Researcher: The binder covers a patch of strands, loops and helices on CoA pyrophosphatase, where exposed aromatic and aliphatic side chains lie among charged ones.

The target is MVVKQIRNALAAHRPHQLSVPYPDAAVLVLVTDDINPHVVLTKRASGLSTHSGQVAFPGGMKDPGDPSLEYTALREAREEISVSSDQITLCGQLSQVISKHKIRVTPFVGVIPPDLEFVPEPGELESIFTVPLRFFCETPPVRQDKVNFMGWQLLMPAWDYGQYHIWGLSALILADFLWKVEKVRVGGVVGEA

The starting design, an 81-residue minibinder, is DEKKAKKFAADDFDDDAYFFILLRLLRRELEERREEREISRGTAQKMSKLLKEILKPLSNGDEDPDEFKALFRKLRRLLYQ

The predicted pose of the binder on its target:
Amino acid sequence: MVVKQIRNALAAHRPHQLSVPYPDAAVLVLVTDDINPHVVLTKRASGLSTHSGQVAFPGGMKDPGDPSLEYTALREAREEISVSSDQITLCGQLSQVISKHKIRVTPFVGVIPPDLEFVPEPGELESIFTVPLRFFCETPPVRQDKVNFMGWQLLMPAWDYGQYHIWGLSALILADFLWKVEKVRVGGVVGEA
Amino acid sequence: DEKKAKKFAADDFDDDAYFFILLRLLRRELEERREEREISRGTAQKMSKLLKEILKPLSNGDEDPDEFKALFRKLRRLLYQ
């Protein structure tokens, strides 16, 4: 039922495409196919001085030889977490986001069997973990960071799940997923006077 | 394979990223108010047109911060009138 639920939800919401001349990256939001679905996330391996234990979805920059962004997402999942494309049922796309340094990020949603073993790529990932989808649906964000921009106040969600801090781009993508698939509202925008 | 070691930054934003986050959140706000019938059809159409106008200069590379500020101010007036 997870595949059908997600496909129906994503078909009802046309993803925003951003017509900008920026380099492309793709990420993969993987959800397990069981009665209590889990979302797959990674913790990046440390850079020496800049490691923050960053939490991210599997993904990366489009290579010149990649025929599509879907291929980029699938290739990165195989490389980073050892999940082959034949184990992933693609369900659709979420809205594109722009990361720091003008990178256009396209998130794809896929469903995987619940019993897969993940193997982190040495040197890229510290760990791979899963979070119950129910956690995001039932637990309010631990905070909503306030950013003033262009006369608006942006409310940026963040969660803590055990030792993992989920914020920034990953939290923005999760917010879109939760709204479209579960009708759960996190984050937002308020106009300033 | 020396280029595969580089990964894009996932967790922080700059002003360019915040511009698109604002657009994204305003579109979601409009969709929510439409679904809850908290906005008139006429106002919703005006907001939708303004959101498209904001994106047009980006496709052409014609970015004017003061023009964007004016358009976002107009959206605020429509949303909170």

How do they meet?

Modeller: Every structure and outcome here is computed, and none is measured. The binder's second helix lies across target Phe149, Leu154 and Leu172. Its first helix reaches target Trp167, and its fourth covers target Met150 and Trp152. Each variant is compared with the template, the best design so far.

Researcher: What does p.Tyr18Leu do in the binder's second helix?

Modeller: Predicted affinity is essentially unchanged, so the template stays. Leucine touches target Val147 and Phe149 just as tyrosine does, suggesting that this contact needs no aromatic ring.

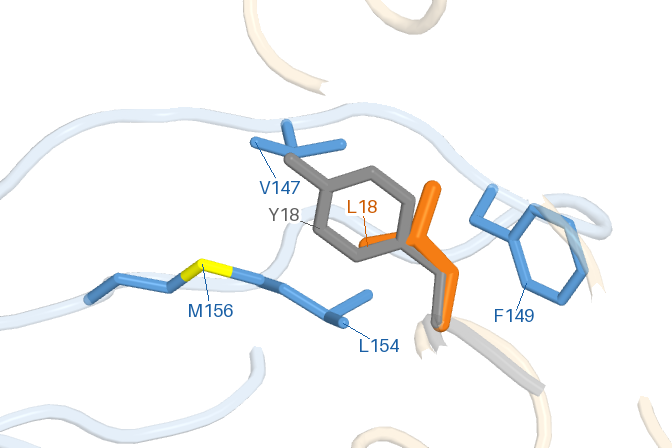
The p.Tyr18Leu edit near target Val147 and Phe149, with the old side chain gray, the new one orange and target residues blue. The close-ups each come from a single predicted structure, whose polar contacts are dashed; some don't hold up in repeat predictions, and the text doesn't count them.

Researcher: And p.Asp16Glu, p.Phe20Ile, p.Ser59Pro and p.Leu79Phe together?

Modeller: That variant is predicted to bind far worse and is dropped. The binder moves, and although its Glu16 pairs with target Lys102, position 20 loses target Val20 and position 79 loses target Trp152. Thinner nonpolar contact may contribute, as may proline straining the third helix.

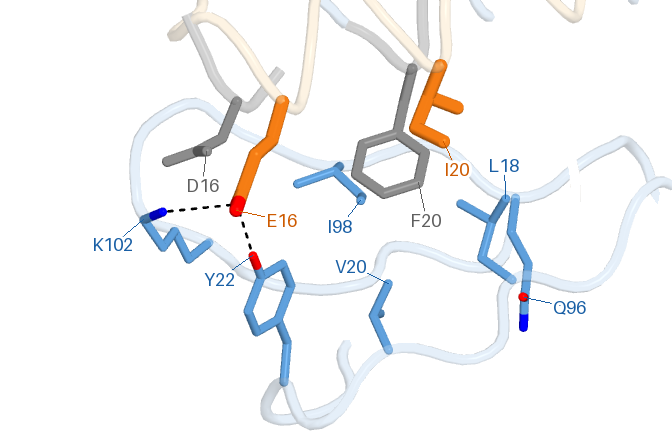
The p.Phe20Ile and p.Asp16Glu edits, with target Leu18, Val20, Tyr22, Ile98 and Lys102.

Researcher: What about p.Asp11Asn, in the first helix?

Modeller: It is expected to make little difference and is not kept. Asparagine stays against target Trp167 and adds target Gln54, so the negative charge seems dispensable.

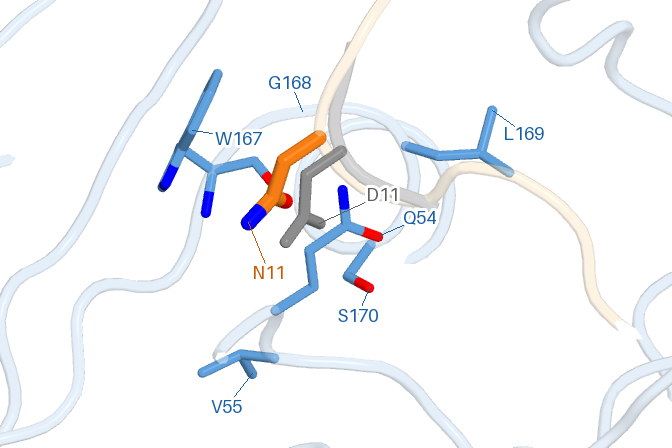
The p.Asp11Asn edit beside target Gln54 and Trp167.

Researcher: How do p.Asp12Glu, p.Glu31Gln, p.Glu32Tyr and p.Arg76Lys fare?

Modeller: They are predicted to bind better, and this variant becomes the template. The binder resettles, with its Glu12 against target Trp167 and Gly168, and its Gln31 hydrogen-bonding to target His13 and Trp179. Binder Tyr32 lies on target Trp179 and Arg185, while binder Lys76 adds hydrogen bonds to the backbone of target Gly151 and Glu192. These may outweigh the lost salt bridges to target Lys100 and Arg185, but no single edit can take the credit.

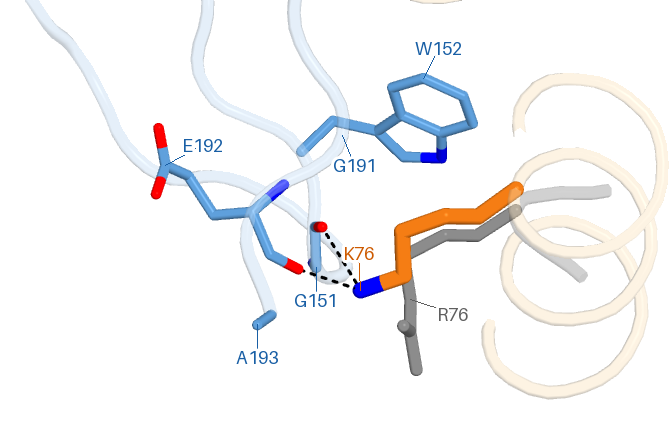
The p.Arg76Lys edit among target Gly151, Trp152, Gly191 and Glu192.

Researcher: On that template, what comes of p.Ile21Phe, p.Leu25Met, p.Ser59Asn and p.Phe72Arg?

Modeller: A large predicted loss, so none is carried forward. The new residues largely keep the old partners, but the binder is displaced and its Arg72 lacks the backbone hydrogen bond to target Trp152. Charge beside that ring, or extra bulk at binder position 21, could be responsible.

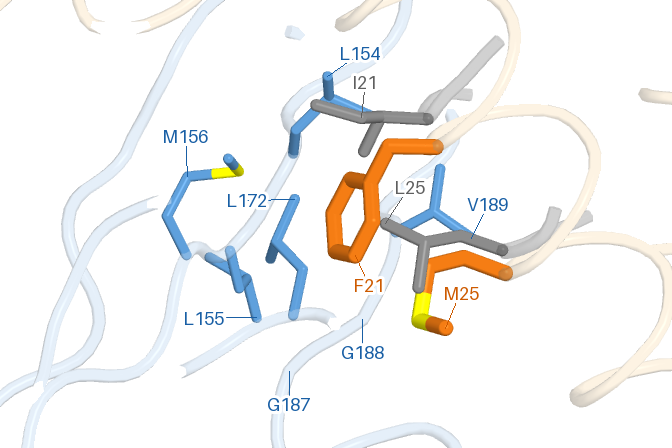
The p.Ile21Phe and p.Leu25Met edits near target Leu154, Met156, Leu172 and Val189.

Researcher: And p.Ile21Asp alone?

Modeller: Predicted affinity decreases sharply, and isoleucine stays. It touches target Met156 and Leu172, whereas aspartate keeps only Met156, and neighbouring contacts loosen as the binder moves. This oily surface probably cannot compensate a carboxylate for the water it sheds.

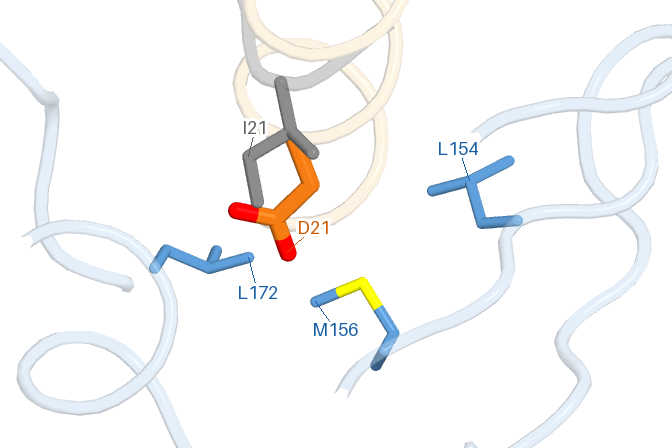
The p.Ile21Asp edit facing target Leu154, Met156 and Leu172.

Researcher: What does p.Lys3Glu do?

Modeller: There is no appreciable predicted change, and the template stands. Neither residue makes lasting contact with the target, which probably explains why reversing the charge is tolerated.

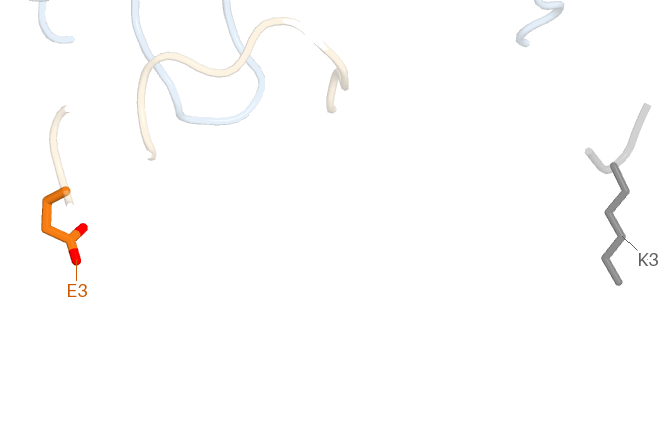
The p.Lys3Glu edit, with the old binder laid onto the new pose and no target residue close enough to draw.

Researcher: Take p.Asp11Gly, p.Leu22Val, p.Ser59Asp and p.Tyr80Gly.

Modeller: Together they are expected to hurt, and they are set aside. Binder Val22 keeps leucine's partners, but Gly11 loses a backbone hydrogen bond to target Lys100, and Gly80 gives up target Trp152 and Gly191. The binder also repositions. Glycine offers no side chain and tends to loosen helices, so either effect may matter.

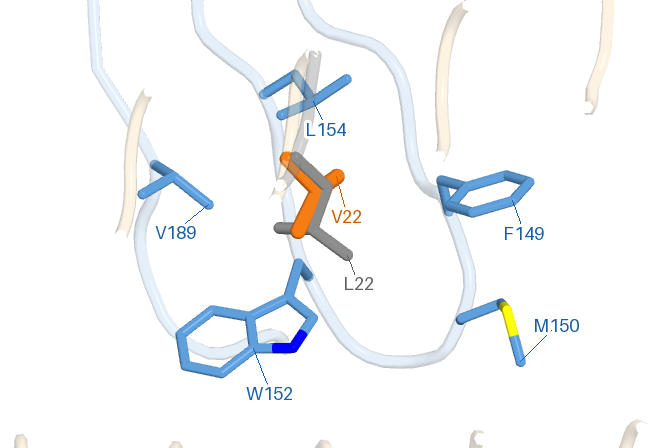
The p.Leu22Val edit near target Phe149, Trp152 and Leu154.

Researcher: And p.Ser59Ala by itself?

Modeller: It is predicted to bind about as well, leaving the template in place. Both side chains only graze target Ser19, so the hydroxyl appears to contribute little.

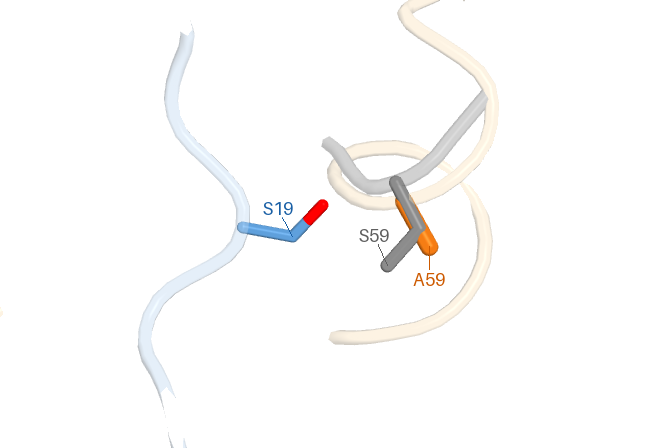
The p.Ser59Ala edit beside target Ser19.

Researcher: What about p.Phe19Tyr, in the second helix?

Modeller: Predicted affinity increases, and this is the new template. Tyrosine keeps phenylalanine's contact with target Phe149 and also reaches target Met150. Its hydroxyl may extend the ring's coverage of that loop, although contacts elsewhere rearrange too, including a regained hydrogen bond from binder Arg24 to the backbone of target Gln96.

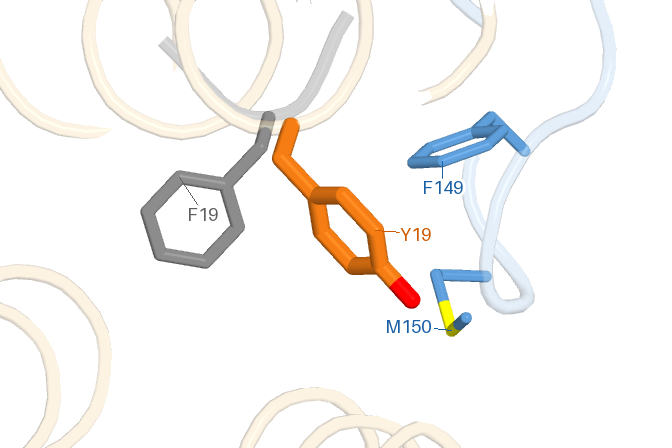
The p.Phe19Tyr edit with target Phe149 and Met150.

Researcher: How does it respond to p.Tyr18Lys, p.Leu26Phe, p.Lys69Glu and p.Leu79Glu?

Modeller: The variant is predicted to bind much worse and is discarded. Binder Lys18 and Glu69 keep their predecessors' partners, but Phe26 loses target Val189 and Glu79 scarcely reaches target Trp152. Binder Tyr19 also leaves target Met150. Placing charges against this nonpolar surface is a plausible cause.

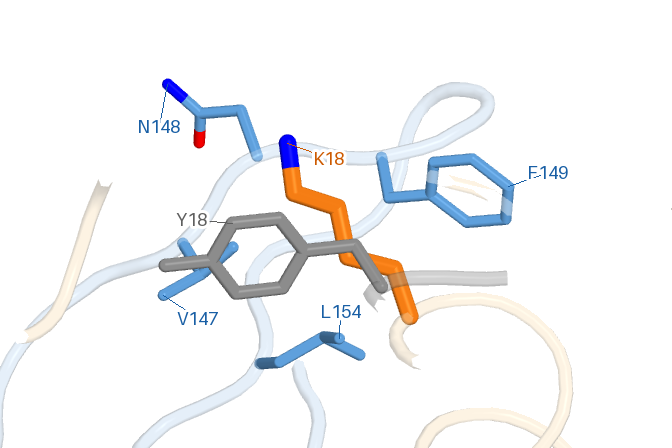
The p.Tyr18Lys edit near target Val147 and Phe149.

Researcher: What does p.Lys3Glu do on this template?

Modeller: Again predicted affinity holds steady, and lysine stays. The position remains clear of the target with either charge.

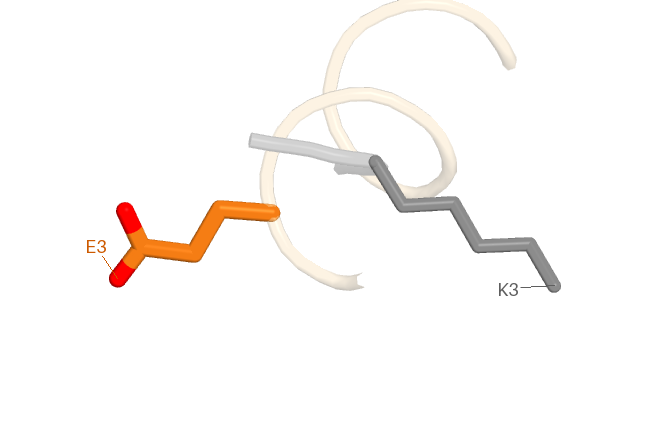
The p.Lys3Glu edit, with no target residue near enough to draw.

Researcher: And p.Glu12Ile, p.Arg28Trp, p.Lys69Met and p.Tyr80His?

Modeller: They are expected to hurt badly, so the template is unchanged. Binder Arg28 lies on target Trp179 and hydrogen-bonds to the backbone of target Val186 and Gly187; tryptophan trades all that for target Ala175. Binder Ile12 only brushes target Trp167, and His80 loses target Trp152. Relieving the possible repulsion between binder Arg28 and target Arg185 apparently cannot offset the combined changes.

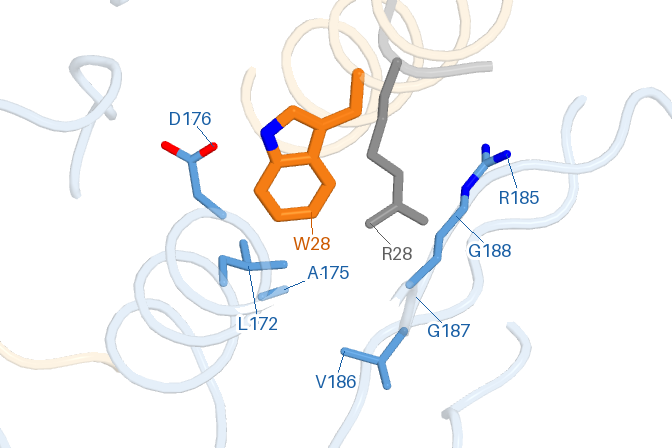
The p.Arg28Trp edit near target Ala175, Arg185, Val186 and Gly187.

Researcher: What follows from p.Asp16Glu, p.Ala17Val, p.Ile21Gln and p.Leu22Asn?

Modeller: A steep predicted loss, and they are dropped. The binder cannot be placed reliably, so its new contacts are unknown. In the template, Ile21 and Leu22 cover target Trp152, Leu154, Met156 and Leu172. Polar amides probably suit that surface poorly, in line with the aspartate result.

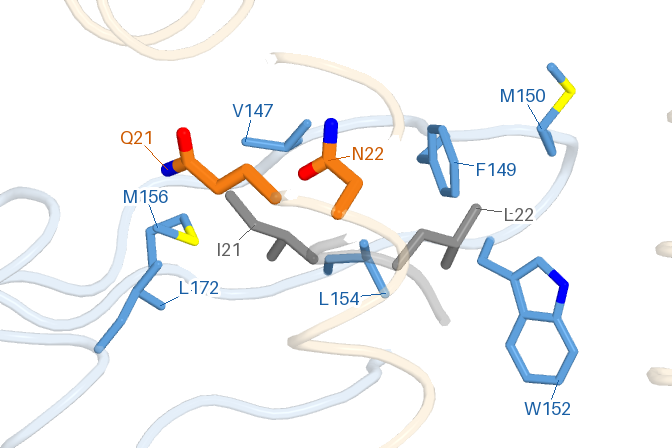
The p.Leu22Asn and p.Ile21Gln edits near target Trp152, Leu154, Met156 and Leu172.

Researcher: What about p.Arg24His?

Modeller: It is expected to be roughly neutral and is not adopted. Arginine forms a salt bridge with target Asp176 and a hydrogen bond to the backbone of target Gln96. Histidine instead rests against target Val97 and Leu172 as the binder adjusts, so new contacts may compensate for the polar ones.

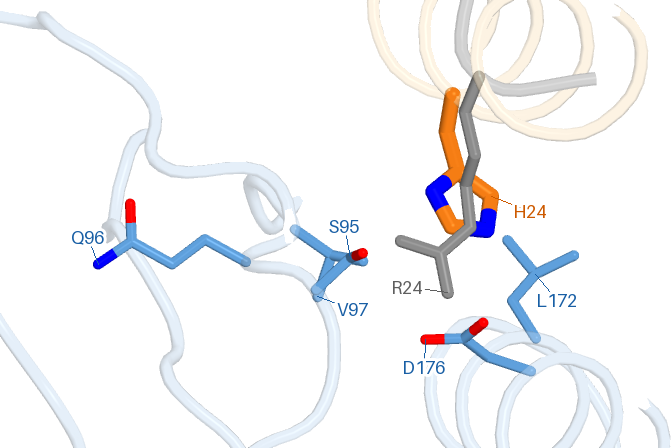
The p.Arg24His edit among target Gln96, Val97, Leu172 and Asp176.

Researcher: And p.Leu22Tyr, p.Arg28Gln, p.Leu75His and p.Leu79Val?

Modeller: Predicted affinity decreases greatly, and the template remains. No dependable placement emerges, so any explanation is tentative. The binder's three replaced leucines all lie near target Trp152, and its Arg28 holds target backbone, so two parts of the interface may be disturbed at once.

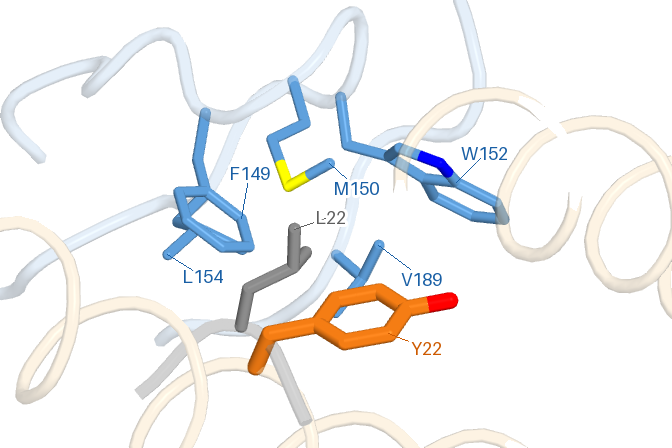
The p.Leu22Tyr edit near target Phe149, Trp152 and Leu154.

Researcher: What does p.Pro57Asp do in the third helix?

Modeller: The variant is predicted to bind much like the template, which stays. Neither proline nor aspartate engages the target consistently.

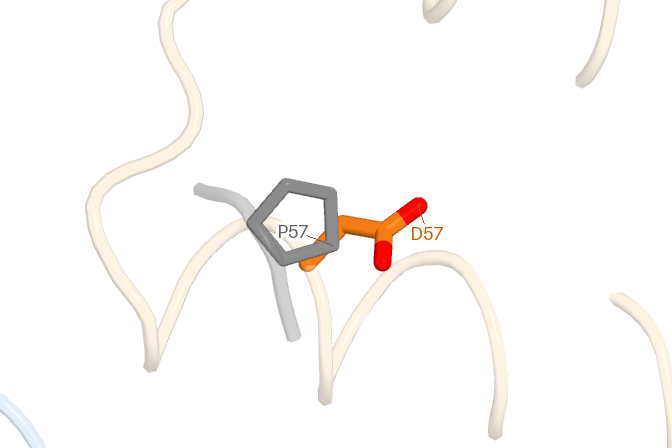
The p.Pro57Asp edit, with no target residue within drawing range.

Researcher: How about p.Phe8Tyr, p.Ala9Phe, p.Leu25Val and p.Leu79Val?

Modeller: That combination is predicted to bind worse and is not kept. Binder positions 8 and 9 leave target Trp167: Tyr8 hydrogen-bonds to target Glu124, and Phe9 nestles among target Val27, Ile103, Val105 and Leu169. Both valines keep the leucines' partners, while binder Lys76 loses its bond to target Glu192. With so much new contact, the loss has no clear explanation.

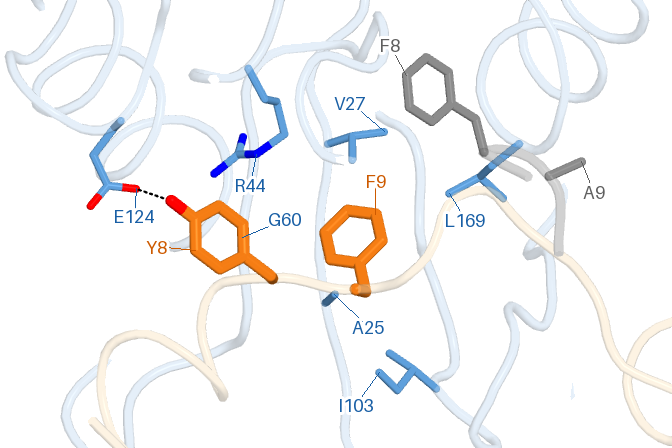
The p.Ala9Phe and p.Phe8Tyr edits near target Val27, Arg44, Ile103, Glu124 and Leu169, with the old binder laid onto the new pose.

Researcher: Which design is best overall?

Modeller: The template carrying p.Asp12Glu, p.Phe19Tyr, p.Glu31Gln, p.Glu32Tyr and p.Arg76Lys. It is predicted to bind far better than the start, with a confidently modelled interface.

Its sequence is DEKKAKKFAADEFDDDAYYFILLRLLRRELQYRREEREISRGTAQKMSKLLKEILKPLSNGDEDPDEFKALFRKLKRLLYQ

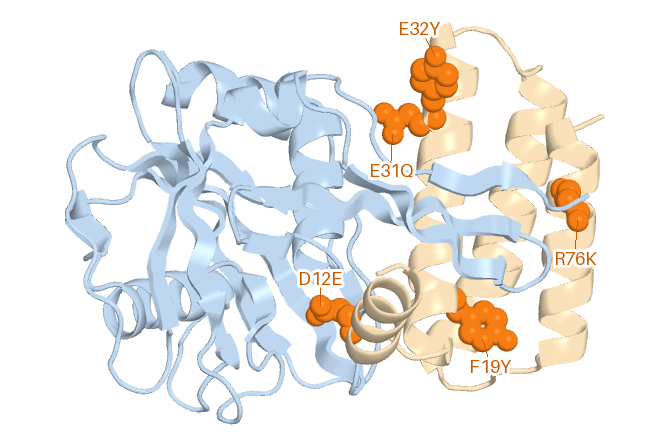
The whole final complex, with the target pale blue, the binder pale orange and side chains that differ from the start as orange spheres.

Researcher: So what does this target want from a binder?

Modeller: The predictions favor continuous nonpolar cover. Binder Ile21, Leu22, Leu25 and Leu26 supply aliphatic side chains for target Trp152, Leu154, Met156, Leu172 and Val189, while binder Phe72, Leu79 and Tyr80 surround Trp152. Binder Phe13 and Phe20 extend the cover to target Leu169 and Ile98. Against target Phe149, tyrosine is favored at binder position 19, and either tyrosine or leucine serves at 18.

At the rim, they favor binder Arg28 and Lys76 bonding to target backbone, with Glu12 by target Trp167 and Tyr32 by target Trp179, though these were only changed in groups. Binder positions 3, 11, 24, 57 and 59 tolerate the single edits tried.

The clearest thing to avoid is aspartate at binder position 21. Grouped edits also caution against polar or charged residues on the nonpolar patch, stripping the cover from target Trp152, and assuming that more contacts bring higher predicted affinity.